# Fitting a nanobody to a mite fatty acid-binding protein

A binder that covers exposed hydrocarbon must also reckon with the polar groups around it, which give up their water when the interface closes. The fatty acid-binding protein from Acariformes mites posed this problem at a site where helical phenylalanine, isoleucine and leucine side chains lay beside loops bearing charges and accessible backbone.

The target sequence: MVQFEGKYQLESSENFDEFLKELGVGFILRNLAKTTKPTIEVVKDGDYWVIKTHTSLKTTEIRFKIDEEFDESRMDGKTVKTVVVMDGDNTMVQTQKGDKEVKIIREFSETHLKTTCIVGEITSVRVYKRSV

The starting binder, a 118-residue nanobody (VHH): QVQLQESGGGLVQAGGSLRLSCAGSGRTAGAFIFAWFRQAPGKEREFVSSIQIKKGTTVYRDSVKGRFTIARDNAANAVYLQMNSLKPEDTAVYYCAAVDRKSGKDYWGQGTQVTVSS

In silico complex, binder last:
């Protein structure tokens, strides 16, 4: 039985600097990302899912319905068409359709959220531990 | 054009204090984050502290938290780093940096040397 809603704290991060670098994120912001331990909050609001990412610098969020394309505002100031689909019972697959296609695969378990971020040949894996 | 100029570096004994200043000229009004980085010889440039312009939110490297304080003075168009309880491992060239809101580009000062003797 998998519950998506909850709060998740970053436990491990691999190759995220290379992922951000491929997206064109500058050195200052990439280093800030290394210094902060983000938390993720997942909430269901009717038919909408809301995923918030909290850092000491800012909170970003996406609000979406499964299988419905929406406009996502990225931290680089660009707006991209995005869709989130379910893959099986425990996985959300987010596809951002920008200059480079970005996939963010979120695998939920009772104890963890594993996030795999893919752009081009670069794969970053970030694992969050459920805190509530 | 954004120009950043650091000052306030020098030689200090362990346990001492220094105050670094970073003066912006021209077009620093476009920055949304100011930051301090440092680089010791043979090491990578590492993050020290940042301040977000609008909200004043600050971030510190764990090893300096409680000892260093970043502040912005909007009237003086300046950013400061107060460094207290200095340790020999704080020895480095300290760089002021900013991220431009519109372009997302990084801007750097020339650096100022801080040397902490034991």
């Amino acid at each position: 039985m998998v519950q998506f809603e909850g709060k998740y704290q970053l436990e491990s991060s691999e190759n995220f600097d290379e992922f951000l670098k491929e997206l064109g994120v500058g050195f200052i912001l990439r280093n800030l990302a290394k210094t902060t331990k983000p938390t993720i909050e997942v909430v269901k609001d009717g038919d909408y899912w809301v995923i918030k990412t909290h850092t000491s610098l800012k909170t970003t969020e996406i609000r979406f319905k499964i299988d419905e394309e929406f406009d996502e505002s990225r931290m680089d100031g660009k707006t991209v068409k995005t869709v989130v689909v379910m893959d099986g019972d425990n996985t959300m697959v987010q596809t951002q359709k920008g200059d480079k296609e970005v996939k963010i695969i979120r695998e939920f378990s009772e104890t963890h959220l594993k996030t795999t971020c893919i752009v081009g040949e670069i794969t970053s894996v970030r694992v969050y531990k459920r805190s509530v | 054009q954004v120009q950043l100029q650091e000052s306030g570096g020098g030689l200090v004994q362990a346990g001492g204090s220094l105050r670094l200043s970073c003066a912006g000229s021209g077009r620093t009004a476009g920055a949304f984050i100011f930051a301090w980085f440092r680089q010791a010889p043979g090491k990578e440039r590492e993050f020290v502290s940042s301040i977000q312009i609008k909200k004043g939110t600050t971030v510190y490297r764990d090893s300096v938290k409680g000892r260093f304080t970043i502040a912005r003075d909007n009237a003086a168009n300046a950013v400061y780093l107060q460094m207290n309880s200095l340790k020999p491992e704080d020895t480095a060239v300290y760089y002021c940096a900013a991220v431009d809101r519109k372009s997302g580009k990084d801007y750097w000062g020339q650096g100022t040397q801080v040397t902490v003797s034991s």

Residues are numbered sequentially along each chain, not by an antibody scheme. All structures and binding changes described here were computed, and none was confirmed by measurement.

In the starting model, the binder's framework residues Phe37, Arg45, Phe47 and Trp108 lay against the target's helical stretch from Phe27 to Thr35. The binding loops CDR1 and CDR3 added contacts there, and CDR1 also reached the target's Leu57. Each mutant was made from the best design so far and compared with it.

## 1. D106V

The binder's Asp106, in CDR3, packed against the target's Gly26 and Ile28 and hydrogen-bonded to the backbone of Phe27 and Ile28. Replacing it with valine was predicted to weaken binding greatly, and the mutation was discarded.

The mutant could not be placed reliably on the target. Phe27 and Ile28 begin a helix, where backbone NH groups lack their usual partners. Aspartate probably capped these groups, which valine's hydrocarbon side chain cannot do.

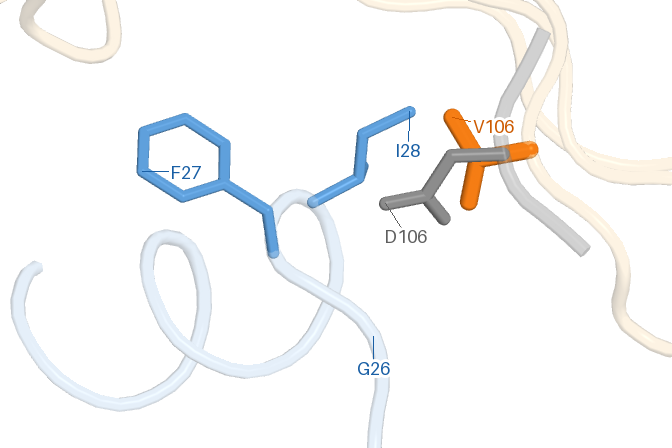
D106V on the earlier design's pose near target Gly26, Phe27 and Ile28, with the old side chain gray, the new one orange and target residues blue. Throughout, dashed lines are the polar contacts of just the one model drawn; a bond that most other predictions lack is treated as absent in the text.

## 2. D106E

The same aspartate, bonded to the target's helix backbone, became glutamate, which is one methylene longer. Predicted binding was essentially unchanged, so Asp106 stayed.

Glutamate kept both backbone hydrogen bonds and the packing against the target's Gly26 and Ile28, while also touching Phe27. The carboxylate apparently mattered more than the length of its tether.

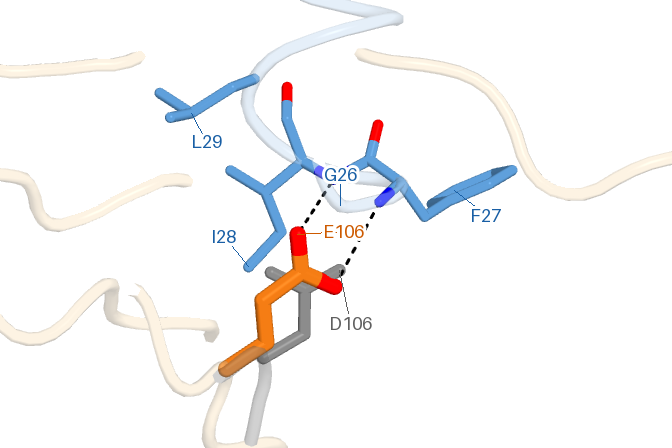
D106E beside target Gly26, Phe27, Ile28 and Leu29.

## 3. A35M, V59H, V99L and D106I

Four binder residues changed together. Ala35 in CDR1 had grazed the target's Ile28, and Val59 in CDR2 had grazed Thr35 and Ser56. In CDR3, Val99 had packed against the target's Ile28 and Leu29, while Asp106 had bonded to the helix backbone. The combination was predicted to weaken binding severely and was dropped.

No dependable complex emerged. Losing the carboxylate could have been enough, judging from D106V, but the other three mutations could not be assessed separately.

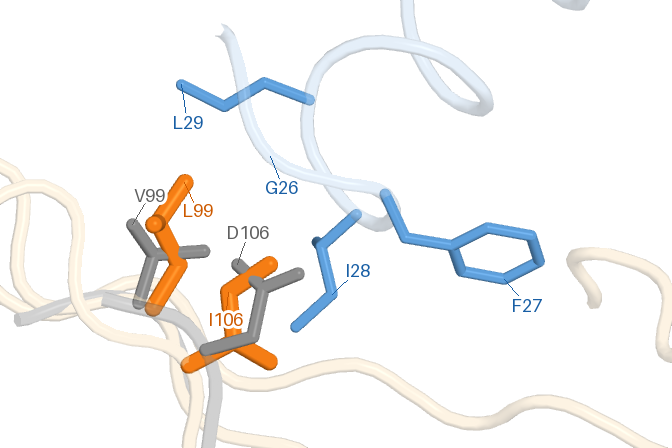
D106I and V99L on the earlier design's pose, with target Gly26, Phe27, Ile28 and Leu29.

## 4. D106L

Leucine, similar in shape to aspartate but nonpolar, replaced the binder residue that bonded to the target's Phe27 and Ile28. The prediction was for much weaker binding, and the starting design stood.

Again the pose was uncertain. Leucine lacks valine's branch next to the backbone, so the shared defect was more likely the missing hydrogen-bond acceptor than a particular shape.

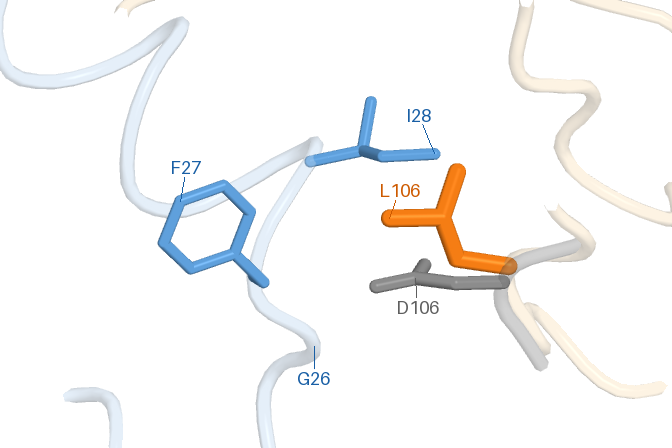
D106L on the earlier design's pose, near target Gly26, Phe27 and Ile28.

## 5. Q52R

The binder's Gln52, in CDR2, only brushed the target's Leu57. Arginine here was predicted to leave binding about the same and was not retained.

It brushed the target's Leu57 and Lys58 without packing firmly on either, and the binder's Arg45 lost contact with target Phe27. Extra length apparently offered little when it brought a positive charge toward a lysine.

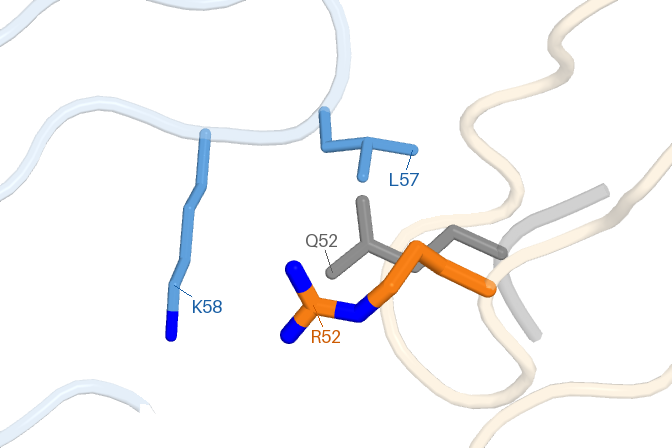
Q52R near target Leu57 and Lys58.

## 6. G104R

Gly104, in the binder's CDR3, had no consistent contact with the target. Its mutation to arginine was predicted to strengthen binding, and this mutant became the best design so far.

Arg104 hydrogen-bonded to the backbone of the target's Met75 and packed against Asp76 and Gly77. Elsewhere, binder Thr57 gained contact with target Leu57, while binder Arg45 left Phe27. The long side chain probably helped by reaching another part of the target. The nearby negative charge of Asp76 may have suited it, although no salt bridge was identified.

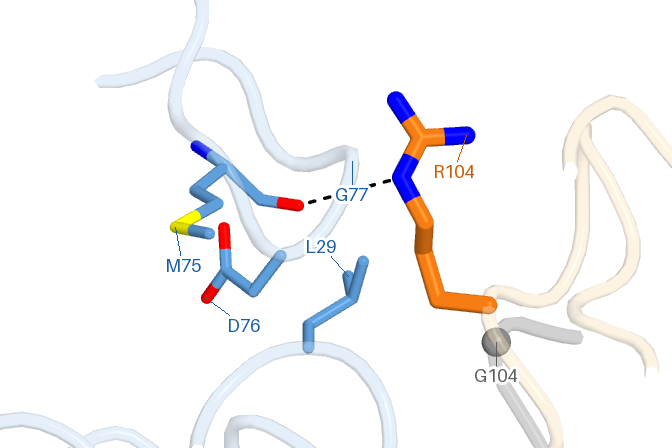
G104R with target Leu29, Met75, Asp76 and Gly77.

## 7. K55N

The binder's Lys55, in CDR2, made no lasting contact with the target. Exchanging it for asparagine had little effect on predicted binding, so lysine remained.

Asparagine found no partner either, which probably explained the indifference. The binder's Gln52 settled against target Leu57, without evident benefit.

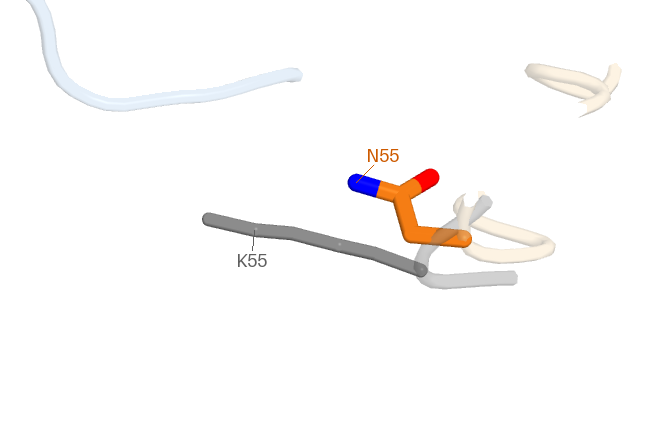
K55N, with no target residue close enough to be drawn.

## 8. D106E

Glutamate again replaced the binder's Asp106, which bonded to the target's Phe27 and Ile28, this time with Arg104 present. Binding was predicted to hold steady, and aspartate was kept.

Both backbone hydrogen bonds survived. Glu106 added packing on the target's Phe27, binder Gln52 met Leu57, and binder Val59 met Thr35. Additional contacts evidently did not guarantee a better design.

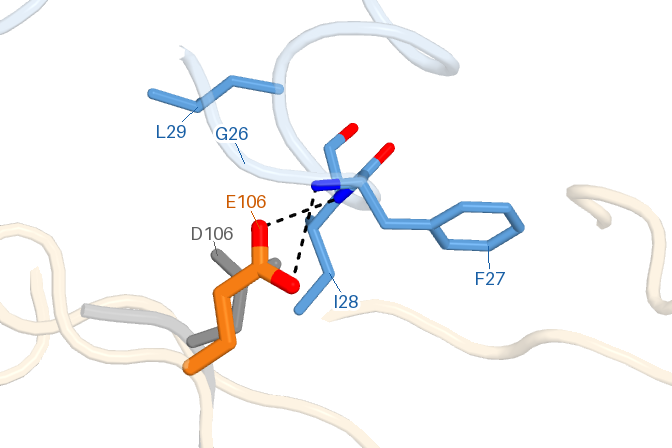
D106E in the Arg104 design, beside target Gly26, Phe27, Ile28 and Leu29.

## 9. I33M, S50R, A97Y and Y107T

The binder's Ile33, in CDR1, had packed against the target's Leu32 and Leu57, and Ser50 in CDR2 had lightly touched Leu32. In CDR3, Ala97 had packed against the target's Ile28, which Tyr107 only skimmed. Mutating all four was predicted to weaken binding sharply, and none was carried forward.

The mutant had no convincing pose. Tyrosine may have crowded the target's Ile28, or arginine may have placed a charge against Leu32, but no single mutation could be blamed.

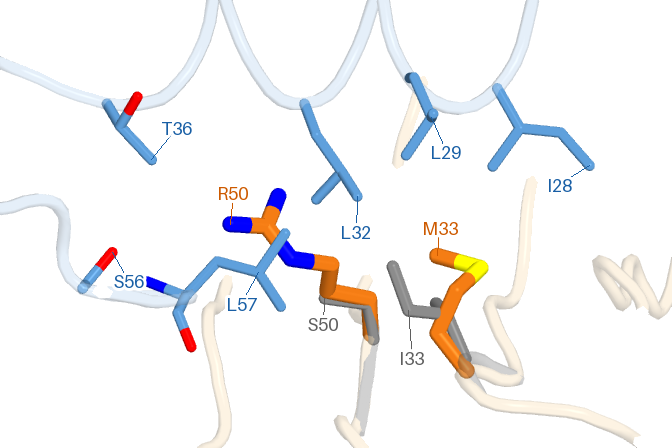
I33M and S50R on the earlier design's pose, with target Ile28, Leu29, Leu32, Thr36, Ser56 and Leu57.

## 10. K54E, K55N, T57A and V59L

These four mutations lay in the binder's CDR2. Lys54 and Lys55 had no stable target contacts, Thr57 packed against the target's Leu57, and Val59 by now touched Leu32, Ser56 and Leu57. Together they were predicted to strengthen binding, and all four entered the best design so far.

Glu54 remained free, Asn55 hydrogen-bonded to the backbone of target Leu57, and Ala57 preserved the packing on that residue. Leu59 lay against the target's Leu32, Thr35 and Thr36, and binder Ser50 gained packing on Leu32. A closer fit of the whole loop was a plausible cause, though the credit could not be divided. K55N alone had formed no such bond, so its role seemed to depend on its neighbors.

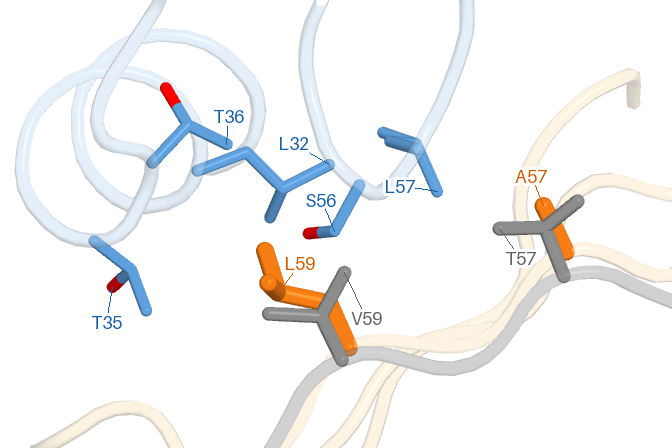
V59L and T57A with target Leu32, Thr35, Thr36, Ser56 and Leu57.

## 11. Q52L

The binder's Gln52 was now in marginal contact with the target's Leu57 and Lys58. With leucine in its place, predicted binding strengthened, giving a new best design so far.

Leu52 packed against both residues, although binder Asp106 lost its contact with target Gly26. A compact nonpolar side chain probably suited Leu57 and the hydrocarbon stem of Lys58 better than glutamine did. Arginine, tried before the loop was altered, had brought no such gain.

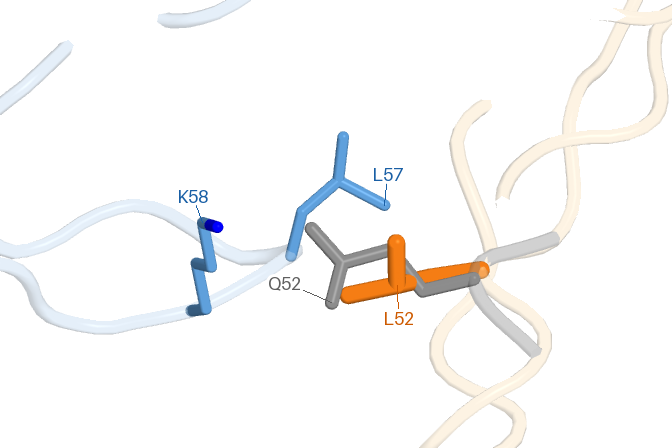
Q52L beside target Leu57 and Lys58.

## 12. F34Y

Phe34, in the binder's CDR1, had no persistent target contact. Adding a hydroxyl to make tyrosine was predicted neither to strengthen nor to weaken binding appreciably, and phenylalanine stayed.

Tyr34 also remained out of contact, so the hydroxyl presumably had nothing on the target to engage.

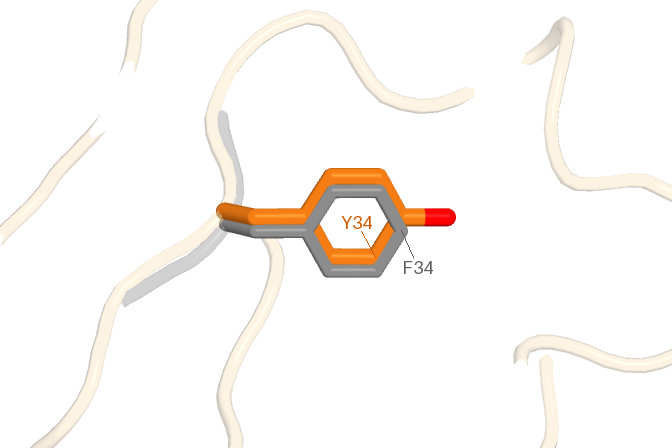
F34Y, with no target residue within drawing range.

## 13. D100E

The binder's Asp100, in CDR3, did not regularly touch the target. Lengthening it to glutamate left predicted binding much as before, and the mutation was set aside.

Glu100 made no steady contact either. Keeping the same charge at an unengaged position probably changed little that the target encountered.

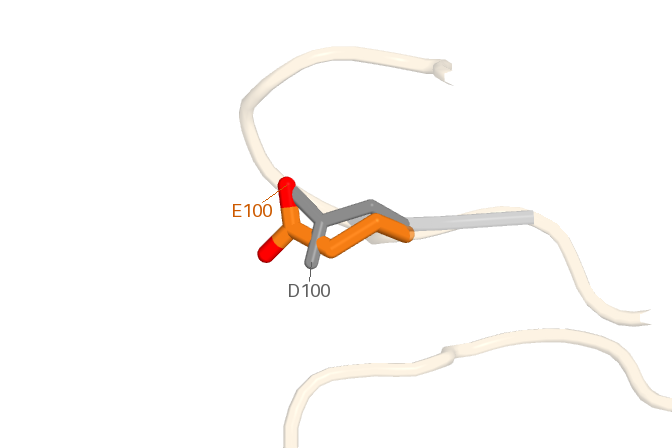
D100E, with no target residue near enough to appear.

## 14. R104N

The binder's Arg104 bonded to the backbone of target Met75 and packed against Asp76 and Gly77. Shortening it to asparagine was predicted to weaken binding, so arginine was retained.

Asn104 hydrogen-bonded to the backbone of target Asp76 instead, but the packing disappeared. A backbone bond alone therefore seemed insufficient. Arginine's reach, its charge or both probably mattered.

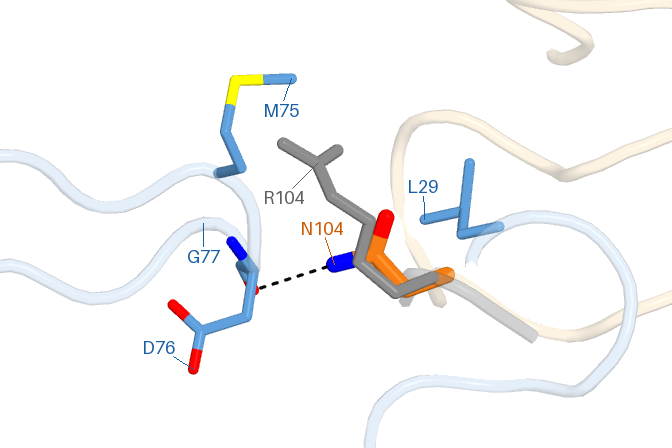
R104N with target Leu29, Met75, Asp76 and Gly77.

## 15. A97V

The methyl group of the binder's Ala97 packed against the target's Ile28. Valine at this position was predicted to weaken binding and was rejected.

Val97 still touched Ile28 and gained no new partner, so the contacts alone did not explain the loss. Its two extra methyl groups may have crowded a space already shared with the binder's Phe37, Val99 and Trp108.

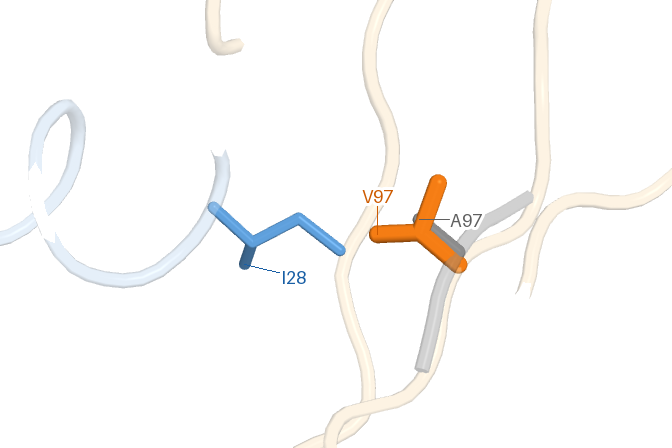
A97V beside target Ile28.

## The resulting design

The best design overall was mutant 11, carrying Q52L, K54E, K55N, T57A, V59L and G104R. It was predicted to bind much more strongly than the starting nanobody, and its interface was modelled with confidence.

Its sequence: QVQLQESGGGLVQAGGSLRLSCAGSGRTAGAFIFAWFRQAPGKEREFVSSILIENGATLYRDSVKGRFTIARDNAANAVYLQMNSLKPEDTAVYYCAAVDRKSRKDYWGQGTQVTVSS

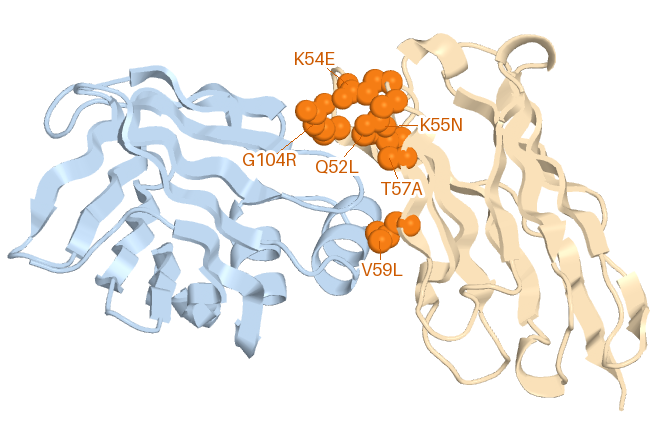
The whole final complex, with the target pale blue, the binder pale orange and side chains that differ from the start as orange spheres.

## What this target wants from a binder

The predictions favored a nonpolar center with well-placed polar groups at its edges. The binder's Phe37, Val99 and Trp108 surrounded the target's Ile28, while Phe32, Ile33 and Phe47 covered Leu29 and Leu32, although none of these was tested alone. At binder position 97, alanine was preferred to the bulkier valine.

Binder position 106 called for a carboxylate, from aspartate or glutamate, against the backbone of the target's Phe27 and Ile28. At position 104, arginine reaching the target's Met75, Asp76 and Gly77 was favored over glycine or asparagine. In CDR2, the models preferred leucine at 52 against the target's Leu57 and Lys58, and supported Glu54, Asn55, Ala57 and Leu59 as a group.

Conservative changes at the unengaged binder positions 34 and 100 offered no predicted gain. The changes to avoid were added bulk at 97, a short side chain at 104 and, above all, hydrocarbon in place of the carboxylate at 106.